# Designing an antibody Fv against Listeria protein lwe2240

The target is UPF0342 protein lwe2240 from Listeria welshimeri serovar 6b.

Target sequence: MAVNIYDLAHDLDKGIRETPEFLSLQDAYREVNENADAKAKFERFRDVQVTIQEKQMTGQEIDDETVNVAQEVAQEVQENELIVKLMEKEQAMSTIINDLNRIIMTPLQDLYNVSND

Starting heavy chain (HC) and light chain (LC), each numbered sequentially: VH: QVQLVQSGAEVKKPGASVKVSCKASGYTFTEYAIHWVRQAPGQGLEWVGWINILKGKTFYAQKFRGRVTMTRDTSISTAYMELSRLRSDDTAVYYCARAALSYFGPSLEYWGRGTLVTVSS VL: QAVLTQPPSVSGAPGQRVTISCTGSSSKISKGSFIHWYQQLPGTAPKLLIYGNKFRASGVPDRFSGSKSGTSASLAITGLQAEDEADYYCQSLLLRENEVVFGGGTQLTVL

Computed backbone of the complex, before any changes:
């Protein structure tokens, strides 16, 4: 009689949704999206960060205008308490996700032991 | 648990090269960048460079360009730093570190124990 | 020219509050820059304490806190303990140069 791994995965999904970390993240996300100014600043910040990461990964130059915009946007998000709260809650949730990924990987790590990694 | 295990201490003569390894475990190696940071005896931290593991793209501090090469072998989850034309002032502990994936730019979350490279005549 | 300037040393008695400054060069560090802090205990690798100016890394006690005003950052340690005796470094990214930079380090002595 085999365990249905996908039933367990769906239980994990439900469990994640009920954590204080996820509920706090939901609340912080809603507060940003309900504030037009905060939403616009956060979206611009994310877009700029994606652009910079793509240019760095592909070796493209980042021009002075893009650098100046990135610095301005980073200052704006740091000054917005709704956005700062959202970033804190995202980090808290990321810690939980990383812990879960580590646990999920243990069968393979055990099979290959630490020296194979 | 994230671990970065570095190769053992090296003693080299001026003009030689050294290649330090950094074996990663406990995470998906290709998803994170590896940075190299050195510390001469009694001195502060000095950034050497960074490698994007997935693409192999490298960025070096200007001071080291032309003398440093950073590579990786994804099949064994290992990053490498090679420094050539060694001088006595290259004597230092060389650390590898994994950078966080965050909006806040690179913060170095996990560090190897360091590899002492001694350059003496 | 130092990009991030820290005092070479600070000291405090057990239970006291100390602060360590990290002053950014205005030509290289902006109000939008993020400052990270590391603790290095004697004979060990550095350990991330604070990232993004003020967020504590996992497992770091709340008596450590970070702040930033303009281009200058500060690490505060309250309830100073003997085990806090270490070297402390600030760090940032120079986005235009695409280079990481560290401050010169501050030696904290607990008297």
């Amino acid at each position: 009689m085999a365990v249905n791994i996908y039933d367990l995965a769906h239980d994990l999904d439900k469990g994640i949704r009920e954590t204080p970390e996820f509920l706090s993240l939901q609340d912080a996300y809603r507060e940003v999206n309900e504030n037009a100014d905060a939403k616009a600043k956060f979206e611009r910040f994310r877009d700029v960060q994606v652009t910079i990461q793509e240019k760095q990964m592909t070796g493209q130059e980042i021009d002075d205008e893009t650098v100046n915009v990135a610095q301005e946007v980073a200052q704006e998000v740091q000054e917005n308490e709704l956005i700062v709260k959202l970033m804190e809650k995202e980090q808290a949730m990321s810690t939980i996700i990383n812990d879960l990924n580590r646990i999920i990987m243990t069968p393979l790590q055990d099979l290959y032991n630490v020296s194979n990694d | 648990q994230v671990q970065l295990v570095q190769s053992g201490a090296e003693v080299k003569k001026p003009g030689a090269s050294v290649k330090v390894s950094c074996k990663a475990s406990g995470y998906t190696f290709t998803e994170y960048a590896i940075h190299w940071v050195r510390q001469a005896p009694g001195q502060g931290l000095e950034w050497v460079g960074w490698i994007n593991i997935l693409k192999g793209k490298t960025f070096y501090a200007q001071k080291f360009r032309g003398r440093v090469t950073m590579t990786r072998d994804t099949s064994i989850s290992t990053a490498y730093m090679e420094l050539s034309r060694l001088r006595s002032d290259d004597t230092a502990v060389y650390y590898c570190a994994r950078a966080a994936l965050s909006y806040f730019g690179p913060s170095l979350e996990y560090w190897g124990r360091g590899t002492l490279v001694t350059v003496s005549s | 020219q130092a990009v991030l300037t820290q005092p070479p040393s600070v000291s405090g008695a057990p239970g006291q509050r100390v602060t360590i400054s990290c002053t950014g060069s205005s030509s290289k560090i902006s109000k939008g820059s993020f400052i990270h802090w590391y603790q290095q205990l004697p004979g060990t690798a550095p350990k991330l304490l604070i990232y993004g100016n003020k967020f504590r890394a996992s497992g770091v006690p709340d008596r450590f806190s970070g702040s930033k005003s303009g281009t200058s950052a500060s690490l505060a340690i309250t309830g100073l303990q003997a085990e806090d005796e270490a070297d402390y470094y600030c760090q940032s990214l120079l986005l235009r140069e695409n280079e990481v930079v560290f401050g010169g380090g501050t030696q904290l002595t607990v008297l």

All structures and changes in binding described here come from computation, not experiment.

## Candidate 1

The mutations are N to M at HC position 52, which rests against target M57, and K to I at LC position 28, which has no stable target contact. Predicted binding basically stays level with the starting design, our first reference. The pose shifts, but M52 still meets M57 and I28 finds no partner. Neither mutation is kept.

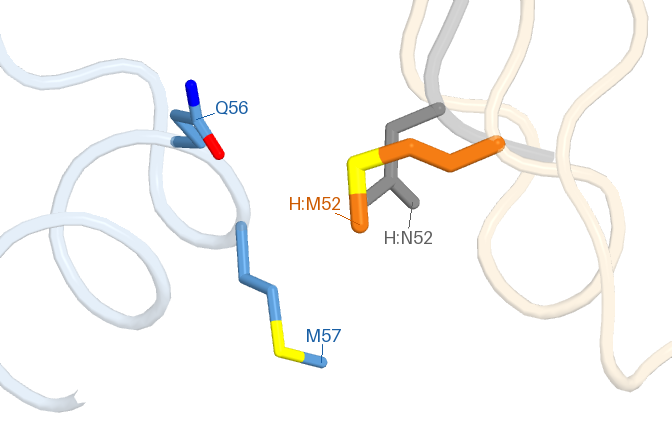
N to M at HC position 52, with the old side chain gray, the new one orange, and target Q56 and M57 blue. Each close-up shows one of several predicted models, with close polar atoms joined by dashes; the text counts only contacts that most of the models share.

## Candidate 2

K to R at HC position 57 replaces a lysine that grazes target M57 and G59. When this is modeled, the complex is about as stable as before. R57 hydrogen bonds to the backbone of target Q56, but LC R96 loses contact with target V67 and N68, which may offset the gain. The reference stands.

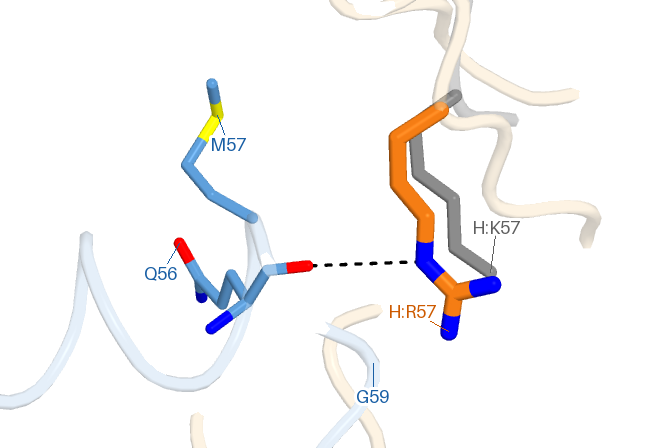
K to R at HC position 57, near target Q56, M57 and G59.

## Candidate 3

N to M at HC position 52, beside target M57, now appears alone. It leaves predicted binding essentially as is and is not kept. Methionine touches the same partner, suggesting that a nonpolar side chain is not sufficient in itself.

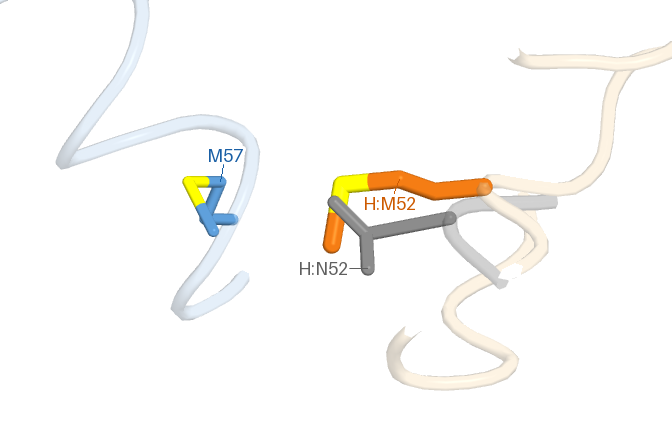
N to M at HC position 52, beside target M57.

## Candidate 4

W to Y at HC position 50 accompanies L to W at LC position 95. W50 lies against target Q56, and L95 against target I52 and V67. Per the model, binding moves neither up nor down, so the reference stands. In a shifted pose, Y50 only brushes the target, while W95 reaches target I52, A70 and Q71. Added bulk at one site may compensate for less at the other.

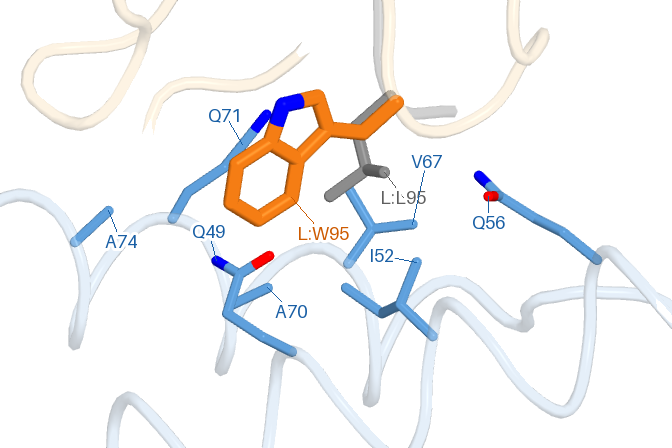
L to W at LC position 95, near target I52, V67, A70 and Q71.

## Candidate 5

N to V at HC position 52 again changes the neighbor of target M57. This binder is predicted to outbind the reference and takes its place. Valine also touches M57, so the contacts alone do not explain the gain. Its compact, branched shape may fit that nonpolar side chain better than polar asparagine or long, flexible methionine does.

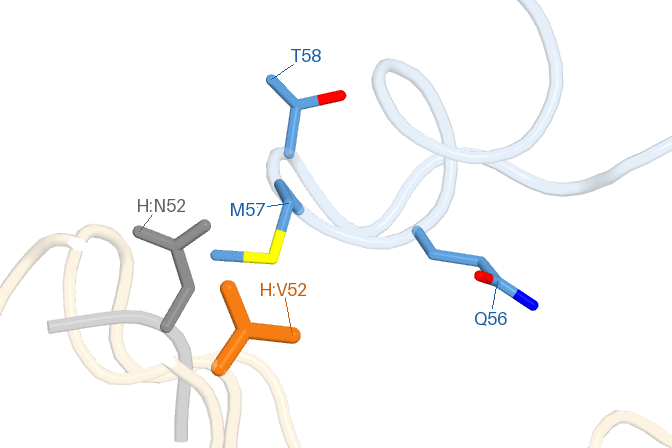
N to V at HC position 52, near target Q56, M57 and T58.

## Candidate 6

E to D at HC position 31 shortens a residue with no lasting target contact. With this mutation, binding is likely to be comparable. D31 has no partner either, which probably explains why, and it is not kept.

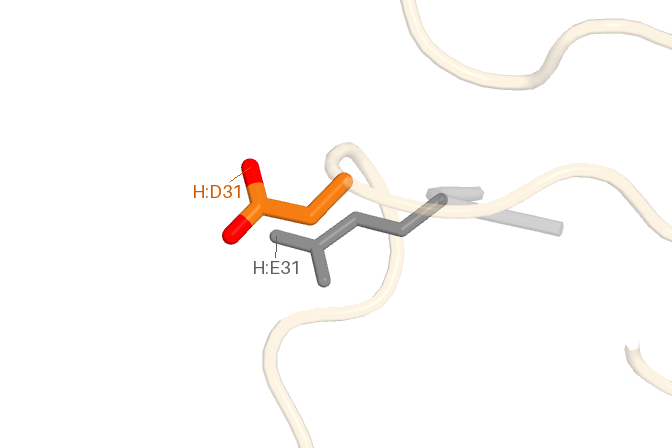
E to D at HC position 31, with no target residue near enough to draw.

## Candidate 7

The HC receives K to Q at position 57 and Y to E at position 103. K57 touches target G59, while Y103 lies against target F45 and R46 and hydrogen bonds to the latter. Together, the mutations push predicted binding upward, and both enter the reference.

Q57 touches target T58 and G59. E103 keeps the F45 contact and forms a salt bridge with R46, although it sits near the like charge of target E90. The bridge plausibly outweighs that repulsion, but the two mutations' contributions cannot be separated.

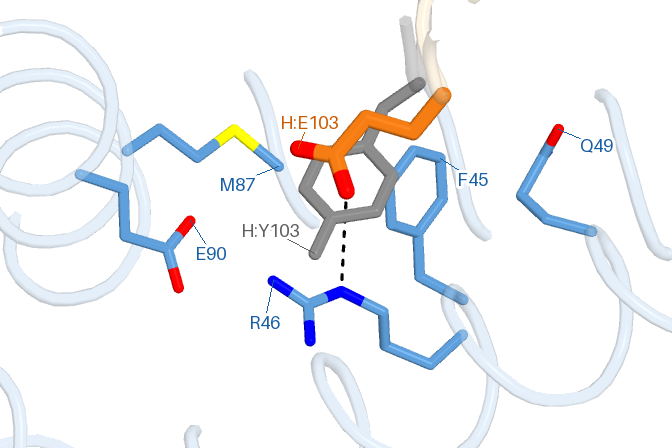
Y to E at HC position 103, near target F45, R46 and E90.

## Candidate 8

Q to N at HC position 57 shortens the amide beside target T58 and G59. The modeled complex is about equally stable, and Q57 stays. N57 trades the T58 contact for a hydrogen bond to the backbone of target Q56. As with arginine, that bond may only repay the cost of displacing water.

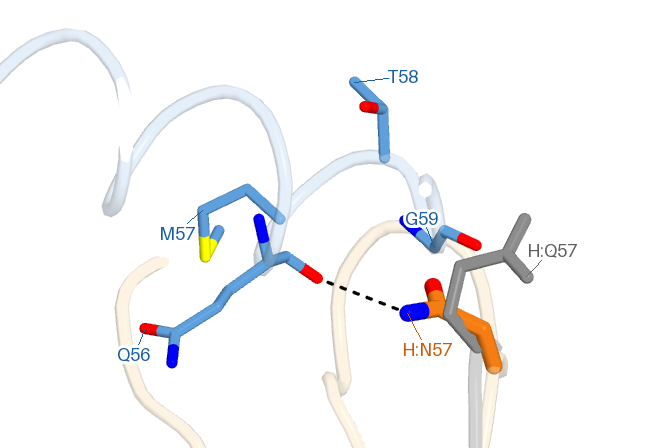
Q to N at HC position 57, near target Q56, T58 and G59.

## Candidate 9

L to F at LC position 93 enlarges a residue that just reaches target Q56. It leaves computed binding much as it is. The ring also only skims Q56, apparently adding little buried surface, and is not kept.

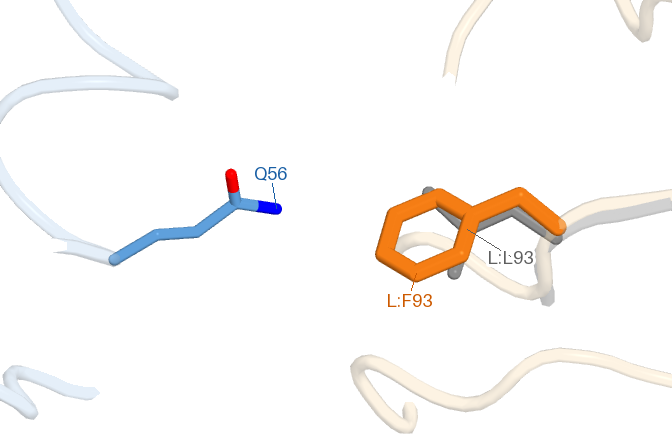
L to F at LC position 93, near target Q56.

## Candidate 10

E to Y at HC position 103 joins F to Y at LC position 34 and L to I at LC position 95. E103 bridges to target R46, F34 touches target F45 and Q78, and L95 touches target I52 and V67. Per the model, binding moves downward, and the reference stands.

Y103 hydrogen bonds to target R46 and E90 but cannot form a salt bridge. Y34 loses F45, and I95 loses I52. Any of these losses could contribute.

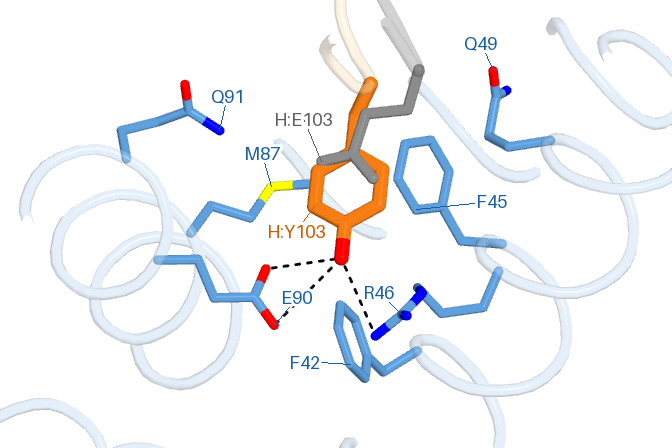
E to Y at HC position 103, near target F45, R46, M87 and E90.

## Candidate 11

E to W at HC position 103 comes with S to H at LC position 30 and N to L at LC position 98. The old residues respectively bridge to target R46, touch target Q71 and hydrogen bond to target Q56. This binder is predicted to underperform the reference by a wide margin and is set aside.

W103 spreads over target F42, F45, R46 and Q49 and hydrogen bonds to target E90. H30 still meets Q71, and L98 touches target Q56 and I62. The extra packing seemingly cannot replace the lost salt bridge and Q56 hydrogen bond.

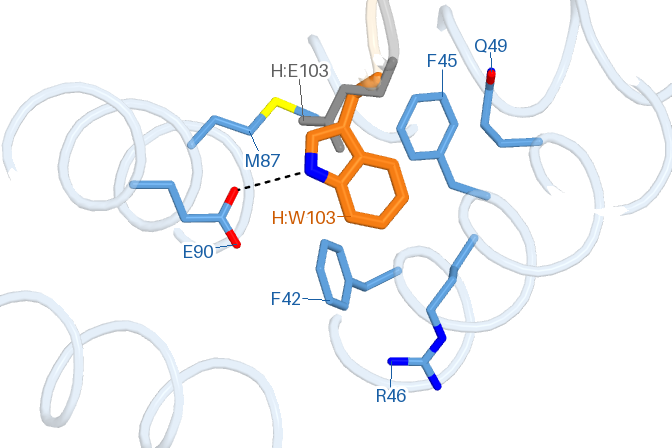
E to W at HC position 103, near target F42, F45, R46 and Q49.

## Candidate 12

The LC receives K to Q at position 31, F to W at position 55 and R to F at position 96. K31 touches target Q75, and F55 covers target M87, E88 and Q91. R96 bridges to target D64, touches V67 and hydrogen bonds to N68. With these mutations, binding is expected to be far poorer, so none is kept.

Q31 gains a hydrogen bond to Q75, but W55 loses Q91, and F96 merely rests against D64 and V67. Leaving acidic D64 without its positive partner is one likely cost.

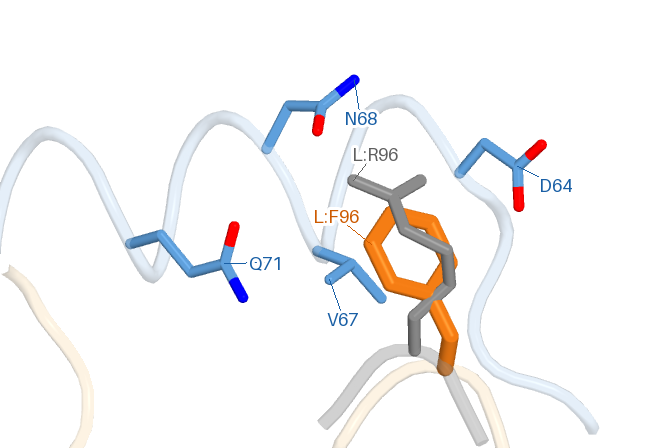
R to F at LC position 96, near target D64, V67 and N68.

## Candidate 13

The LC mutations are F to M at position 34, which touches target F45 and Q78, and K to H at position 54, which forms a salt bridge with target E88. The pair pushes predicted binding downward and is dropped. M34 loses F45, H54 holds E88 by a hydrogen bond, and the bridge from HC E103 to target R46 disappears. The F34 ring may help seat this patch.

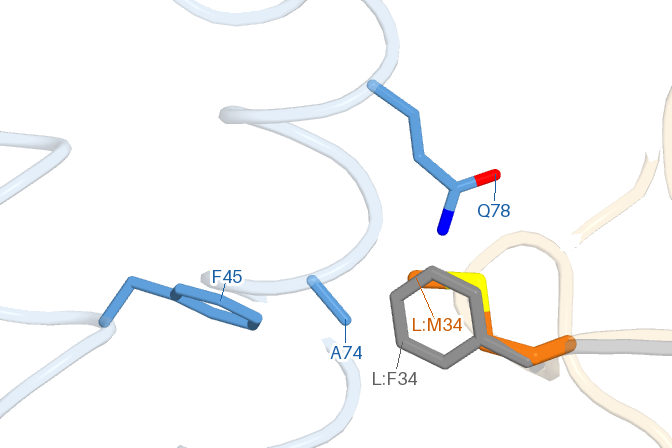
F to M at LC position 34, near target F45, A74 and Q78.

## Candidate 14

Q to K at HC position 57 accompanies K to I at LC position 54 and N to Q at LC position 98. Q57 touches target T58 and G59, K54 bridges to target E88, and N98 hydrogen bonds to target Q56. When these mutations are modeled, the complex is slightly stabilized and becomes the reference.

K57 retains G59, and I54 rests against E88, suggesting that this salt bridge is dispensable. The longer Q98 keeps its hydrogen bond and reaches target I62. The LC S33 backbone and LC K68 also gain hydrogen bonds to target Q78. No single mutation can be credited.

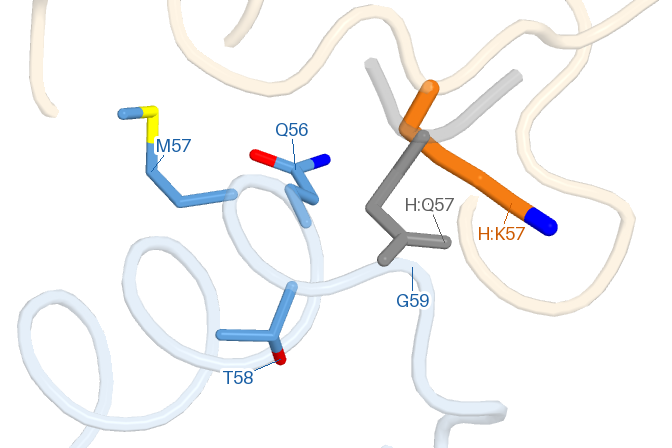
Q to K at HC position 57, near target T58 and G59.

## Candidate 15

G to N at LC position 32 and S to K at LC position 33 replace residues whose backbones hydrogen bond to target Q78. Their predicted effect is to weaken binding greatly, so the reference stands. Both bonds vanish and the pose shifts, with N32 against target Q71 and Q75 and K33 hardly engaged. HC contacts at positions 50, 52 and 103 also suffer. This loop probably needs small residues to approach Q78.

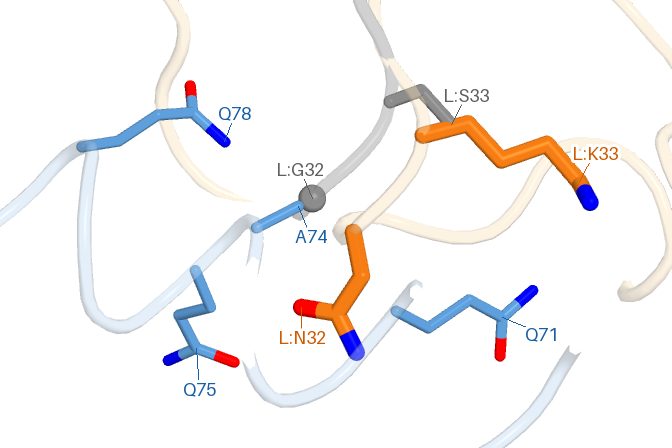
G to N at LC position 32 and S to K at LC position 33, near target Q71, Q75 and Q78.

## Candidate 16

E to R at HC position 103 reverses the charge that pairs with target R46 and lies near target E90. Per the model, binding moves neither up nor down, and E103 stays. R103 preserves packing against target F45 and Q49 and bridges to E90 instead. With both charges available, this site apparently accepts either sign.

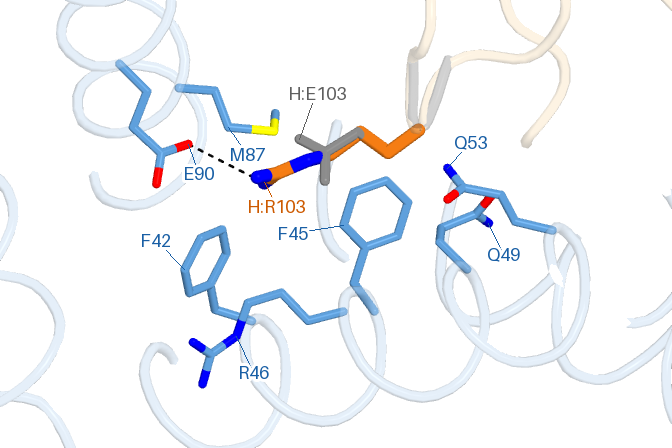
E to R at HC position 103, near target F45, R46, Q49 and E90.

## Candidate 17

The HC receives W to N at position 50, which lies against target Q56, and E to A at position 103, the partner of target R46. This binder is predicted to fall far short of the reference. N50 makes no stable contact, while A103 touches target F45 and Q49 without a salt bridge. Either loss, or both, could be responsible.

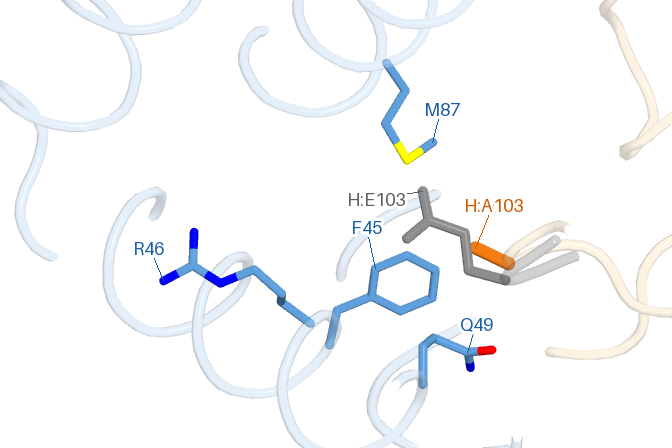
E to A at HC position 103, near target F45, R46 and Q49.

## What the target wants from a binder

Candidate 14 is the best design, with far better predicted binding than the start. It carries HC V52 and E103 and LC I54 and Q98, while HC position 57 has returned to lysine.

Final sequences: VH: QVQLVQSGAEVKKPGASVKVSCKASGYTFTEYAIHWVRQAPGQGLEWVGWIVILKGKTFYAQKFRGRVTMTRDTSISTAYMELSRLRSDDTAVYYCARAALSEFGPSLEYWGRGTLVTVSS VL: QAVLTQPPSVSGAPGQRVTISCTGSSSKISKGSFIHWYQQLPGTAPKLLIYGNIFRASGVPDRFSGSKSGTSASLAITGLQAEDEADYYCQSLLLREQEVVFGGGTQLTVL

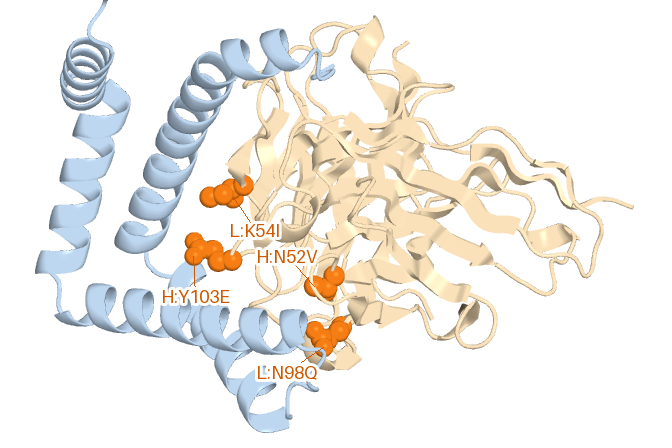
The final complex, with the target pale blue, the binder pale orange and side chains that differ from the start as orange spheres.

On the HC, the predictions favor compact, nonpolar valine at position 52 against target M57, an aromatic residue at 50 beside target Q56, and a charge at 103 that pairs with target R46 or E90. Position 57 tolerates several polar residues.

On the LC, they favor small residues at 32 and 33 for backbone bonds to target Q78, F34 against target F45, and F55 over target M87, E88 and Q91. They also favor a hydrophobic residue at 95 that reaches target I52, R96 paired with target D64, and an amide at 98 for target Q56. These LC preferences are less certain because they come from combined mutations.

The predictions argue against crowding the loop beside target Q78, shrinking HC positions 50 and 103 together, and trading the salt bridges at HC 103 or LC 96 for aromatic bulk.